Scientist: The binder covers an exposed strand, the loop after it and one face of a helix on a META domain protein from Kingella. The target sequence is: MLTKTMTLFSATLLLAACNSTAQSKPATPAQAAPAVQSAAPASIHQVWHLTELSGFKGDIPANAKMDWTKLPNSYAYMGCNHMNFHAQATSGSLKLGEMTSTIMLCENNQLEDAFTAAMKRVSRYEINGQTLILRGKNGVQIKFAPAQ

The starting design, a 68-residue minibinder, is: NSNDIPLDPDIEYEVFIIPADEGPDGEPLEAFDATGMSRREIVELAERLKRENGVDPSQVIVKLHWSN

In silico complex, binder last:
């Protein structure tokens, strides 16, 4: 009879397992996510980058903009001349005053000319999310995104 | 060249000489009808007015009269 049997008592340490359930403390019962609300529409009083102009198929330069931070004083630059005009934007209605402009010759004035023609036809504005949209007769639209 | 195409004849254009310190809302010193001109013709008019009146280039502006 030469059988050496060592009985190994495995002391199971249970406490570490409890600690590895290392709860991120449920002491954050304020974990209820705050109700997500739709963001308020963007203010009209910002610098607007031109993104779309009805009937215009050419490239829109990255610096094509309309500055409405100082309404009723409005500024626009569509790749050549500096344009200034009054814009009264009230309750979705848009009334434009006379425009004054520098008078320079540039290689391509097509966007500036198209913008000027479209602005004559617009009479309404709206904000859709972050987009400013000017609207007029016969489906005329001018769309802008925030410049920043 | 788009600079030689007449501008929209339904838009009334004027070339103004303005006082140096009043900007475009001031009383013009002189005003010239430019309706139906091309952009090149308007620039040539403006350059002539600058030479004849001895004014700073910033004193010669274009105004357009649109209605919406």
């Amino acid at each position: 009879m030469l059988t050496k049997t060592m009985t190994l008592f495995s002391a199971t340490l249970l406490l570490a397992a409890c600690n590895s359930t290392a709860q991120s403390k449920p002491a954050t019962p304020a974990q209820a996510a705050p109700a997500v609300q739709s963001a308020a529409p963007a203010s009209i009083h910002q610098v607007w980058h031109l993104t779309e102009l009805s009937g215009f198929k050419g490239d829109i330069p990255a610096n094509a903009k309309m500055d409405w931070t100082k309404l009723p004083n409005s500024y626009a630059y569509m790749g050549c001349n500096h344009m200034n005009f009054h814009a009264q934007a009230t309750s979705g209605s848009l009334k434009l005053g006379e425009m004054t402009s520098t008078i320079m010759l540039c290689e391509n004035n097509q966007l500036e000319d198209a913008f000027t023609a479209a602005m004559k036809r617009v009479s309404r504005y709206e904000i859709n999310g972050q987009t400013l949209i000017l609207r007029g007769k016969n489906g005329v639209q001018i769309k802008f995104a925030p410049a920043q | 060249n788009s600079n030689d195409i007449p501008l929209d004849p339904d838009i009334e254009y004027e070339v103004f000489i303005i006082p140096a310190d009043e900007g475009p809302d001031g009383e013009p010193l002189e005003a010239f009808d430019a309706t139906g001109m091309s952009r090149r013709e308007i620039v040539e008019l403006a350059e002539r007015l600058k030479r004849e009146n001895g004014v700073d280039p910033s004193q010669v502006i274009v105004k357009l009269h649109w209605s919406n």

Colleague: Every structure and effect on binding here is computed, not measured. Each design is compared with the parent sequence, the best so far.

Scientist: The binder's helical Arg39 packs on target Leu105 and Asn109 and salt-bridges Glu112 and Asp113, while its loop residue Gln59 makes no steady contact. Is binding worse after R39K and Q59D?

Colleague: No, it is predicted to be far better, and this becomes the parent sequence. Lys39 keeps the salt bridges, and Asp59 stays clear. The pose shifts: binder Ser2 hydrogen-bonds to target Asn109 and Asp113, and binder Leu64 replaces Val62 in backbone pairing with target Ser101. The new seating may explain the gain, but neither edit is isolated.

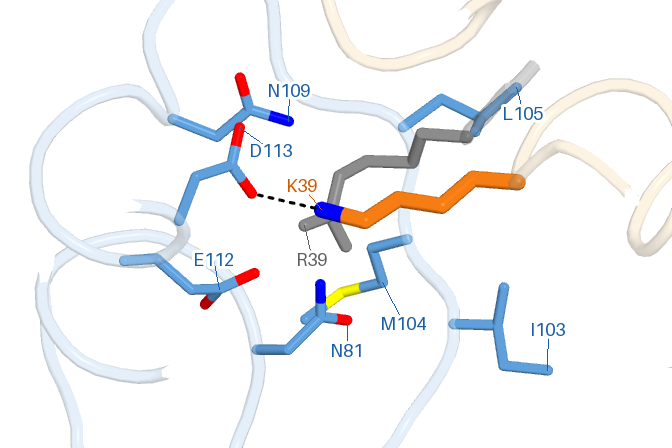
R39K near target Glu112 and Asp113, with the old side chain gray, the new one orange and target residues blue. Each close-up shows one of several predicted models, with close polar atoms joined by dashes; the discussion ignores those that don't recur across predictions.

Scientist: Beside Ser2 in the binder's opening loop, Asn3 rests on target Leu105 and hydrogen-bonds to Asn109 and the Cys106 backbone. How do S2E and N3A change binding?

Colleague: They erode predicted binding severely. Glu2 reaches target Gln110 but sits near the like-charged Asp113, and Ala3 cannot make the side-chain hydrogen bonds. Both changes plausibly hurt.

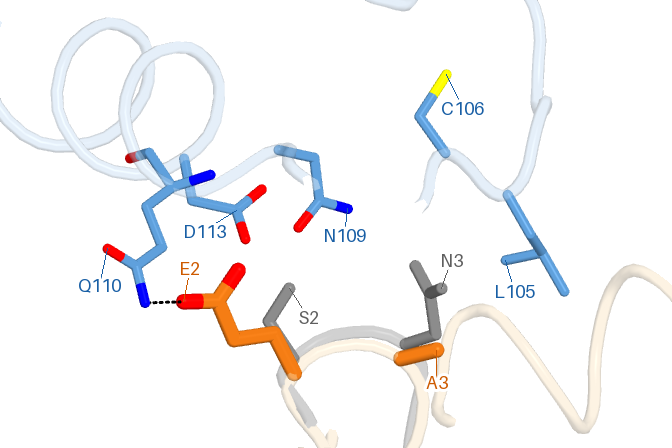
S2E and N3A near target Leu105, Asn109, Gln110 and Asp113.

Scientist: In the binder's helix, Lys39 holds the salt bridges and Arg40 grazes target Leu105. Are K39Q and R40N beneficial?

Colleague: No, they are predicted to be very detrimental. Asn40 still grazes Leu105, but neutral Gln39 loses the salt bridges, probably leaving the target's acidic patch without a partner.

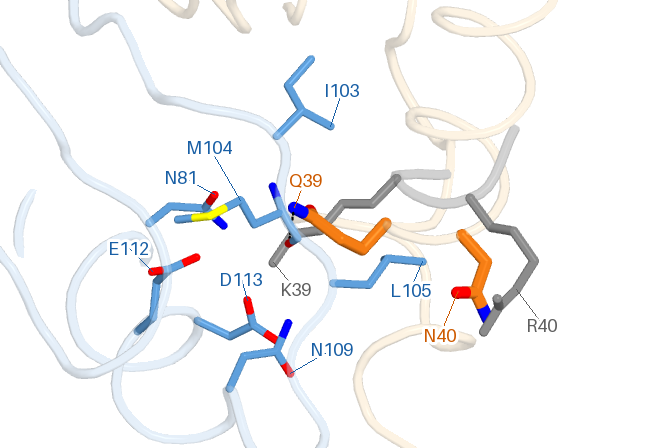
K39Q and R40N near target Leu105, Glu112 and Asp113.

Scientist: The binder's strand residue Leu64 pairs with target Ser101 and packs on Ile103, and its terminal Asn68 lies against target Leu96 and Met99. What happens with L64D and N68D?

Colleague: Expected binding decreases sharply. The pose moves and neither aspartate finds a steady contact. Charged groups likely suit these nonpolar neighbours poorly.

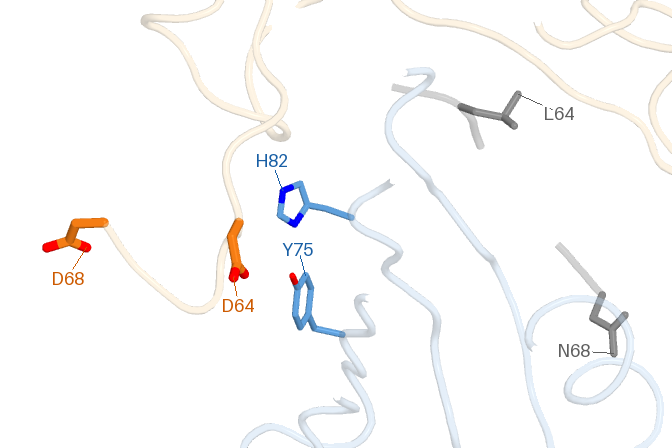
L64D and N68D with target Tyr75 and His82, the old binder overlaid on the new pose.

Scientist: Binder Asn3 bonds to the target loop, and helical Val43 sits on target Ile103 and Leu105. Would N3F and V43K disrupt binding?

Colleague: Yes, badly, in the prediction. Phe3 packs against Leu105 and Cys106 but forms no hydrogen bonds. Lys43 loses Ile103 and brings charge to a greasy patch. Either could be responsible.

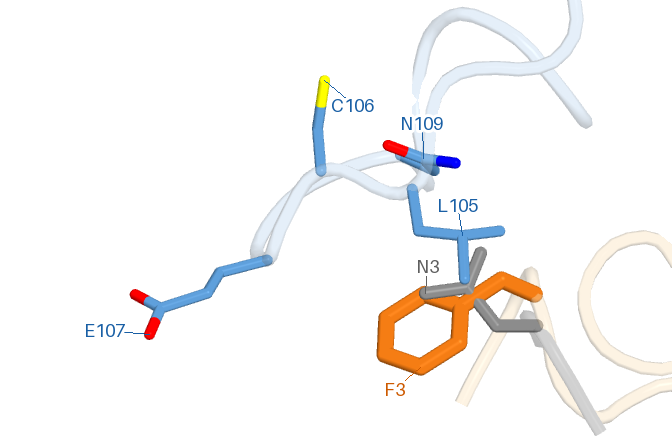
N3F near target Leu105, Cys106 and Asn109.

Scientist: On the binder's strand, Val62 brushes target Ser101 through Ile103, while Trp66 pairs with the Met99 backbone and covers Met99 through Ser101. Do V62M and W66Y improve or spoil binding?

Colleague: They are predicted to spoil it considerably. Met62 remains marginal, and Tyr66 keeps only packing on Met99. The smaller ring may fill this site less well.

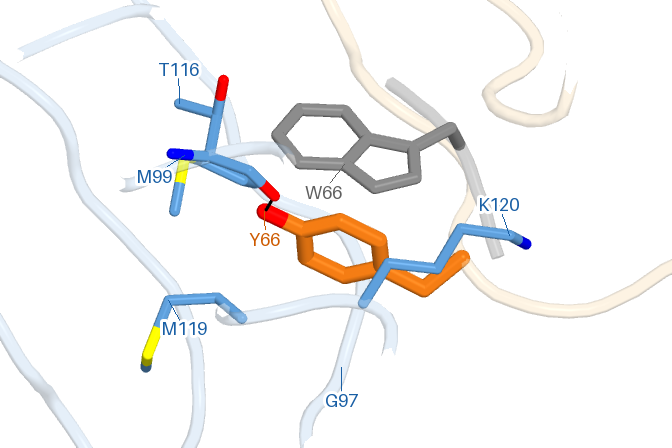
W66Y near target Met99, Thr116 and Lys120, the old binder overlaid on the new pose.

Scientist: Binder Val43 covers target Ile103 and Leu105, and strand residue His65 hydrogen-bonds to target Glu98 and touches Thr100. Is binding worse after V43F and H65T?

Colleague: No, modelled binding is about the same, so the parent sequence stays. Phe43 covers the same nonpolar pair, and Thr65 keeps Thr100 but loses Glu98. That bond seems dispensable, unless added packing elsewhere compensates.

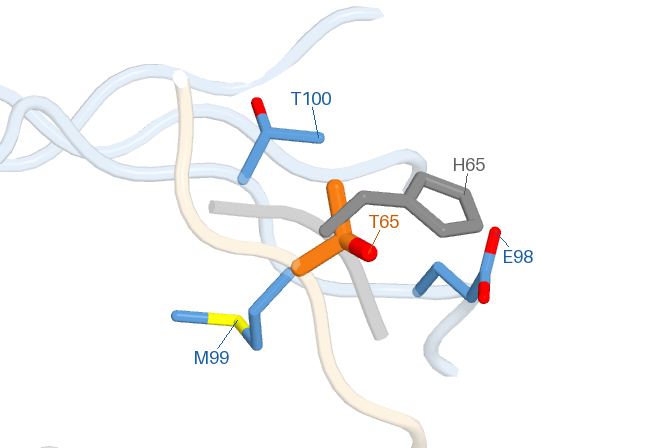
H65T near target Glu98, Met99 and Thr100.

Scientist: The binder's loop residue Asp8 salt-bridges target Lys120, and Arg40 skims target Leu105. What do D8E and R40F do?

Colleague: They leave predicted binding roughly as it is. Glu8 loses the bridge and Phe40 still only skims Leu105. Both positions look peripheral, though new hydrogen bonds from binder Asn1 could offset a loss.

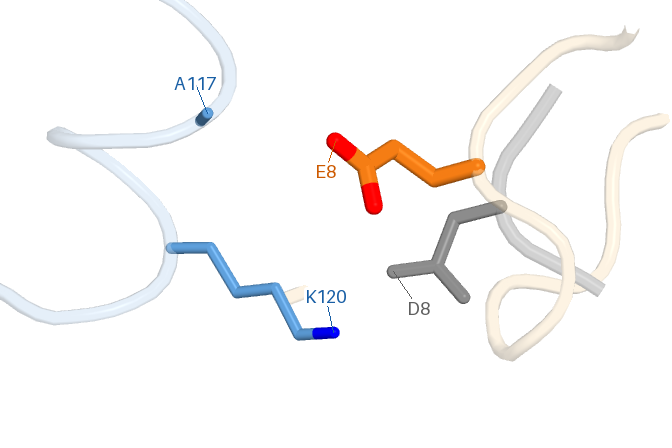
D8E near target Ala117 and Lys120.

Scientist: Binder Leu64 and Trp66 pair with the target strand and pack on Ile103 and Met99, respectively. Do L64T and W66N help?

Colleague: No, the computed effect is strongly detrimental. Backbone pairing survives, and Thr64 adds hydrogen bonds to target Ser101, but Asn66 loses the tryptophan's packing. Polar bonds apparently cannot replace nonpolar bulk here.

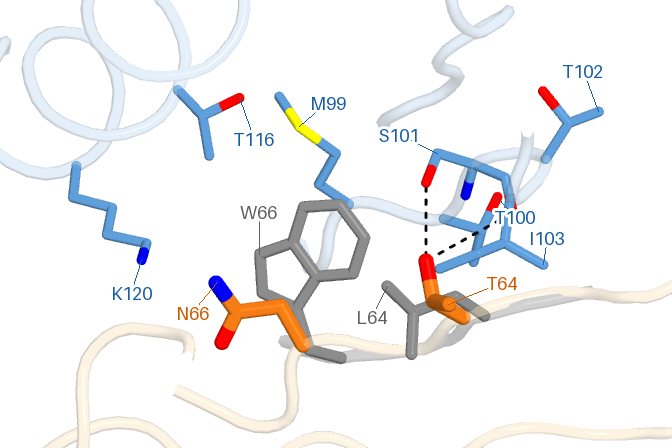
L64T and W66N near target Met99, Ser101 and Ile103.

Scientist: Binder Asn3 bonds to target Cys106 and Asn109, and Asn68 touches target Leu96 and Met99. What follows from N3R and N68R?

Colleague: Predicted binding falls steeply. Arg68 moves to target Lys120, bonding to its backbone, while Arg3 keeps only Leu105. Losing Asn3's hydrogen bonds is again a likely cause.

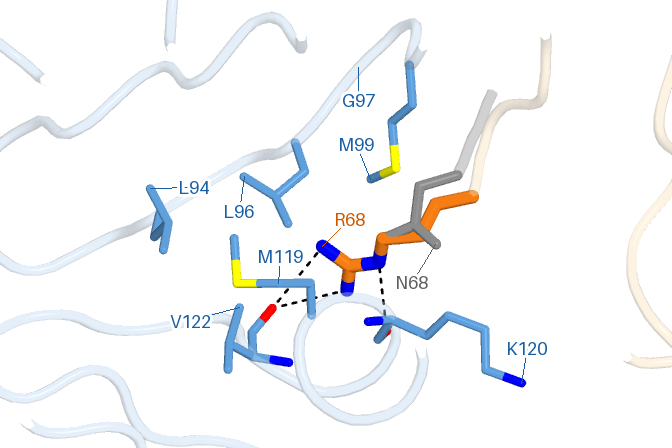
N68R near target Leu96, Met99 and Lys120.

Scientist: Binder Lys39 bridges to the acidic patch, and strand residue Lys63 leans on target Thr100. Would K39R and K63S disrupt binding?

Colleague: No, it looks undisturbed in the prediction. Arg39 keeps the salt bridges, and Ser63 makes only glancing contact. Either positive residue seems to serve at 39, so lysine alone may not explain the earlier gain.

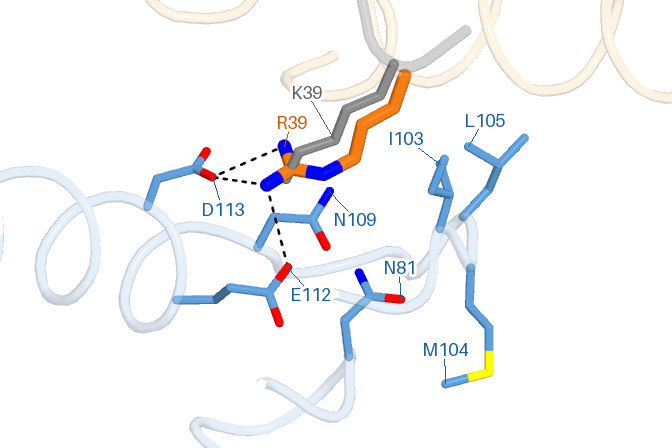
K39R near target Ile103, Asn109, Glu112 and Asp113.

Scientist: Binder Leu64 sits on target Ser101 and Ile103, and Ser67, just past the strand, brushes target Gly97 and Glu98. Do L64S and S67Y improve or spoil things?

Colleague: They spoil predicted binding. Ser64 pairs with target Met99 instead, and Tyr67 only grazes target Lys120. Without leucine on Ile103, the strand may slip more easily.

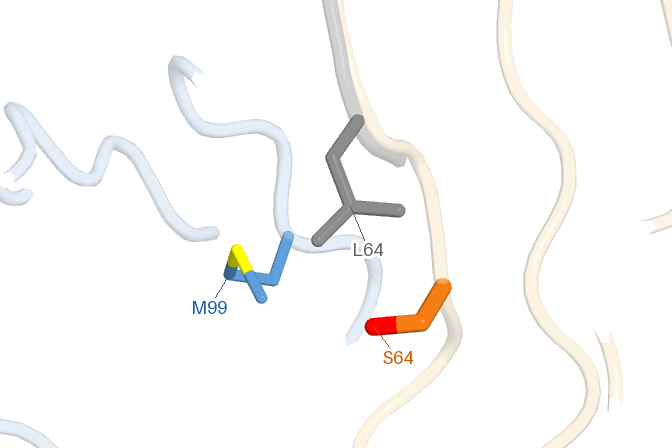
L64S near target Met99, the old binder overlaid on the new pose.

Scientist: Binder Ser2 bonds to target Asn109 and Asp113, and Lys63 touches target Thr100. Is binding worse with S2H and K63S?

Colleague: No, it is expected to be about equal. Both new residues make only faint contact. Ser2's bonds therefore seem optional, which points toward charge repulsion or Asn3's removal in the S2E and N3A design.

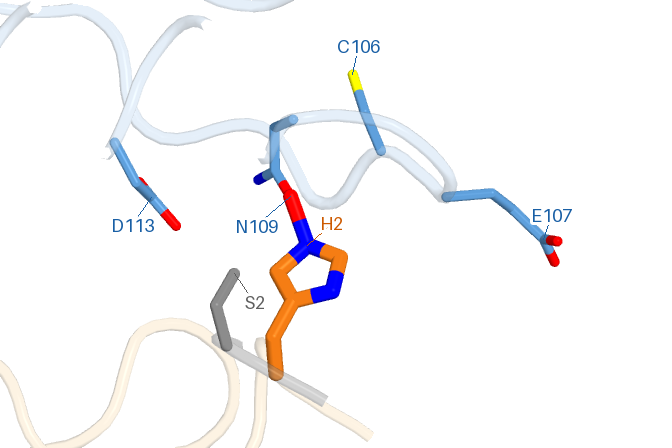
S2H near target Glu107, Asn109 and Asp113.

Scientist: With binder Lys63 on target Thr100 and Ser67 just reaching target Gly97 and Glu98, how do K63W and S67N change binding?

Colleague: They boost predicted binding, and this becomes the parent sequence. Trp63 lies across target Ser101 and Thr102, while Asn67 packs on Glu98 and hydrogen-bonds to its backbone. Together they plausibly secure both ends of the strand pairing.

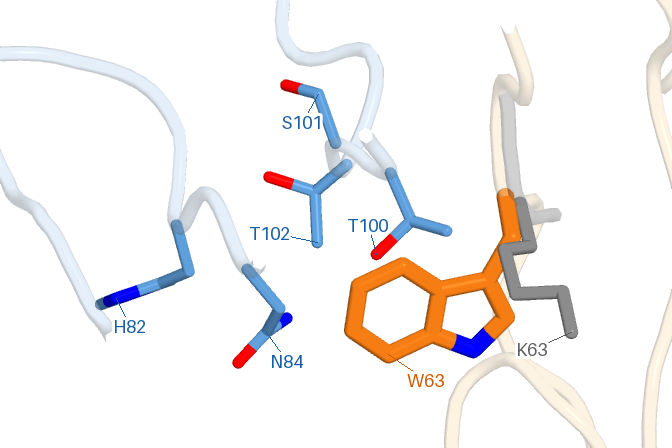
K63W near target Thr100, Ser101 and Thr102.

Scientist: Binder Asn3 still bonds to the target loop, and helical Ile42 packs on target Ile103. Are N3W and I42F beneficial?

Colleague: No, they are predicted to be highly detrimental. The complex is too uncertain to read contacts from, so crowding by the larger rings is only a guess.

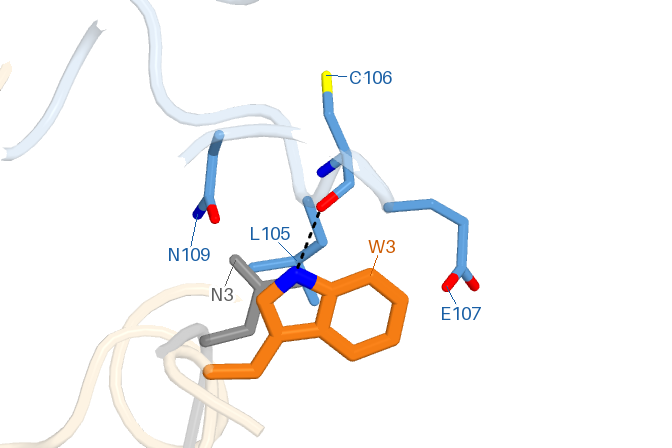
N3W near target Leu105, Cys106 and Asn109.

Scientist: Binder Leu64 holds target Ser101 and Ile103, and Asn67 holds target Glu98. What happens with L64T and N67D?

Colleague: Modelled binding drops heavily. The strand slides, pairing Thr64 with target Met99, and Asp67 leaves Glu98, perhaps repelled by its charge. Threonine kept the pairing alongside W66N, so it need not cause the slip alone.

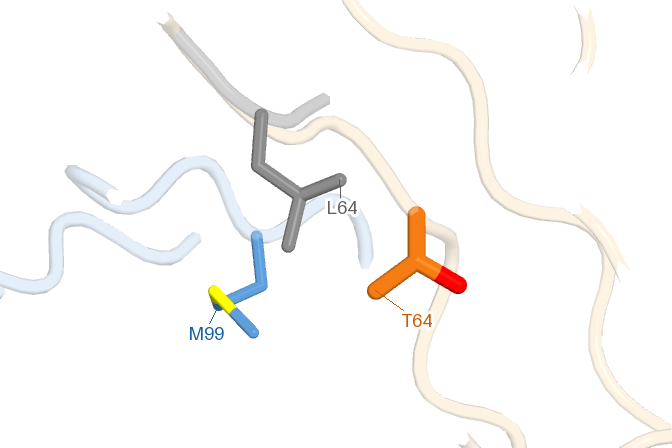
L64T near target Met99, the old binder overlaid on the new pose.

Scientist: Which design is best overall?

Colleague: The one carrying R39K, Q59D, K63W and S67N, with a confidently modelled interface and far better predicted binding than the start: NSNDIPLDPDIEYEVFIIPADEGPDGEPLEAFDATGMSKREIVELAERLKRENGVDPSDVIVWLHWNN

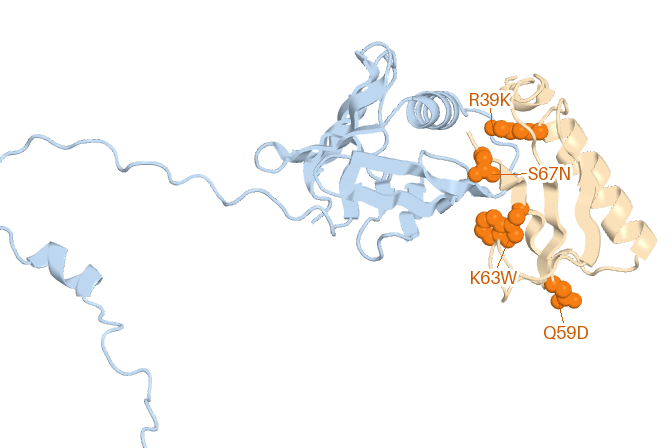
The final complex, with the target pale blue, the binder pale orange and side chains that differ from the start as orange spheres.

Scientist: What does this target want from a binder?

Colleague: The predictions favor a strand paired with target Met99 and Ser101, with large nonpolar side chains in binder Leu64 and Trp66, flanked by Trp63 and Asn67. They favor lysine or arginine at binder position 39 facing target Glu112 and Asp113, nonpolar residues at 42 and 43 over target Ile103, and asparagine at 3 bonding to target Cys106 and Asn109. Binder positions 8, 40 and 65 look more tolerant.

They disfavor replacing Asn3, neutralizing 39, shrinking 64 or 66, and placing charge against nonpolar patches or acids beside the target's acids. Since edits came in pairs, each single-position preference remains an inference.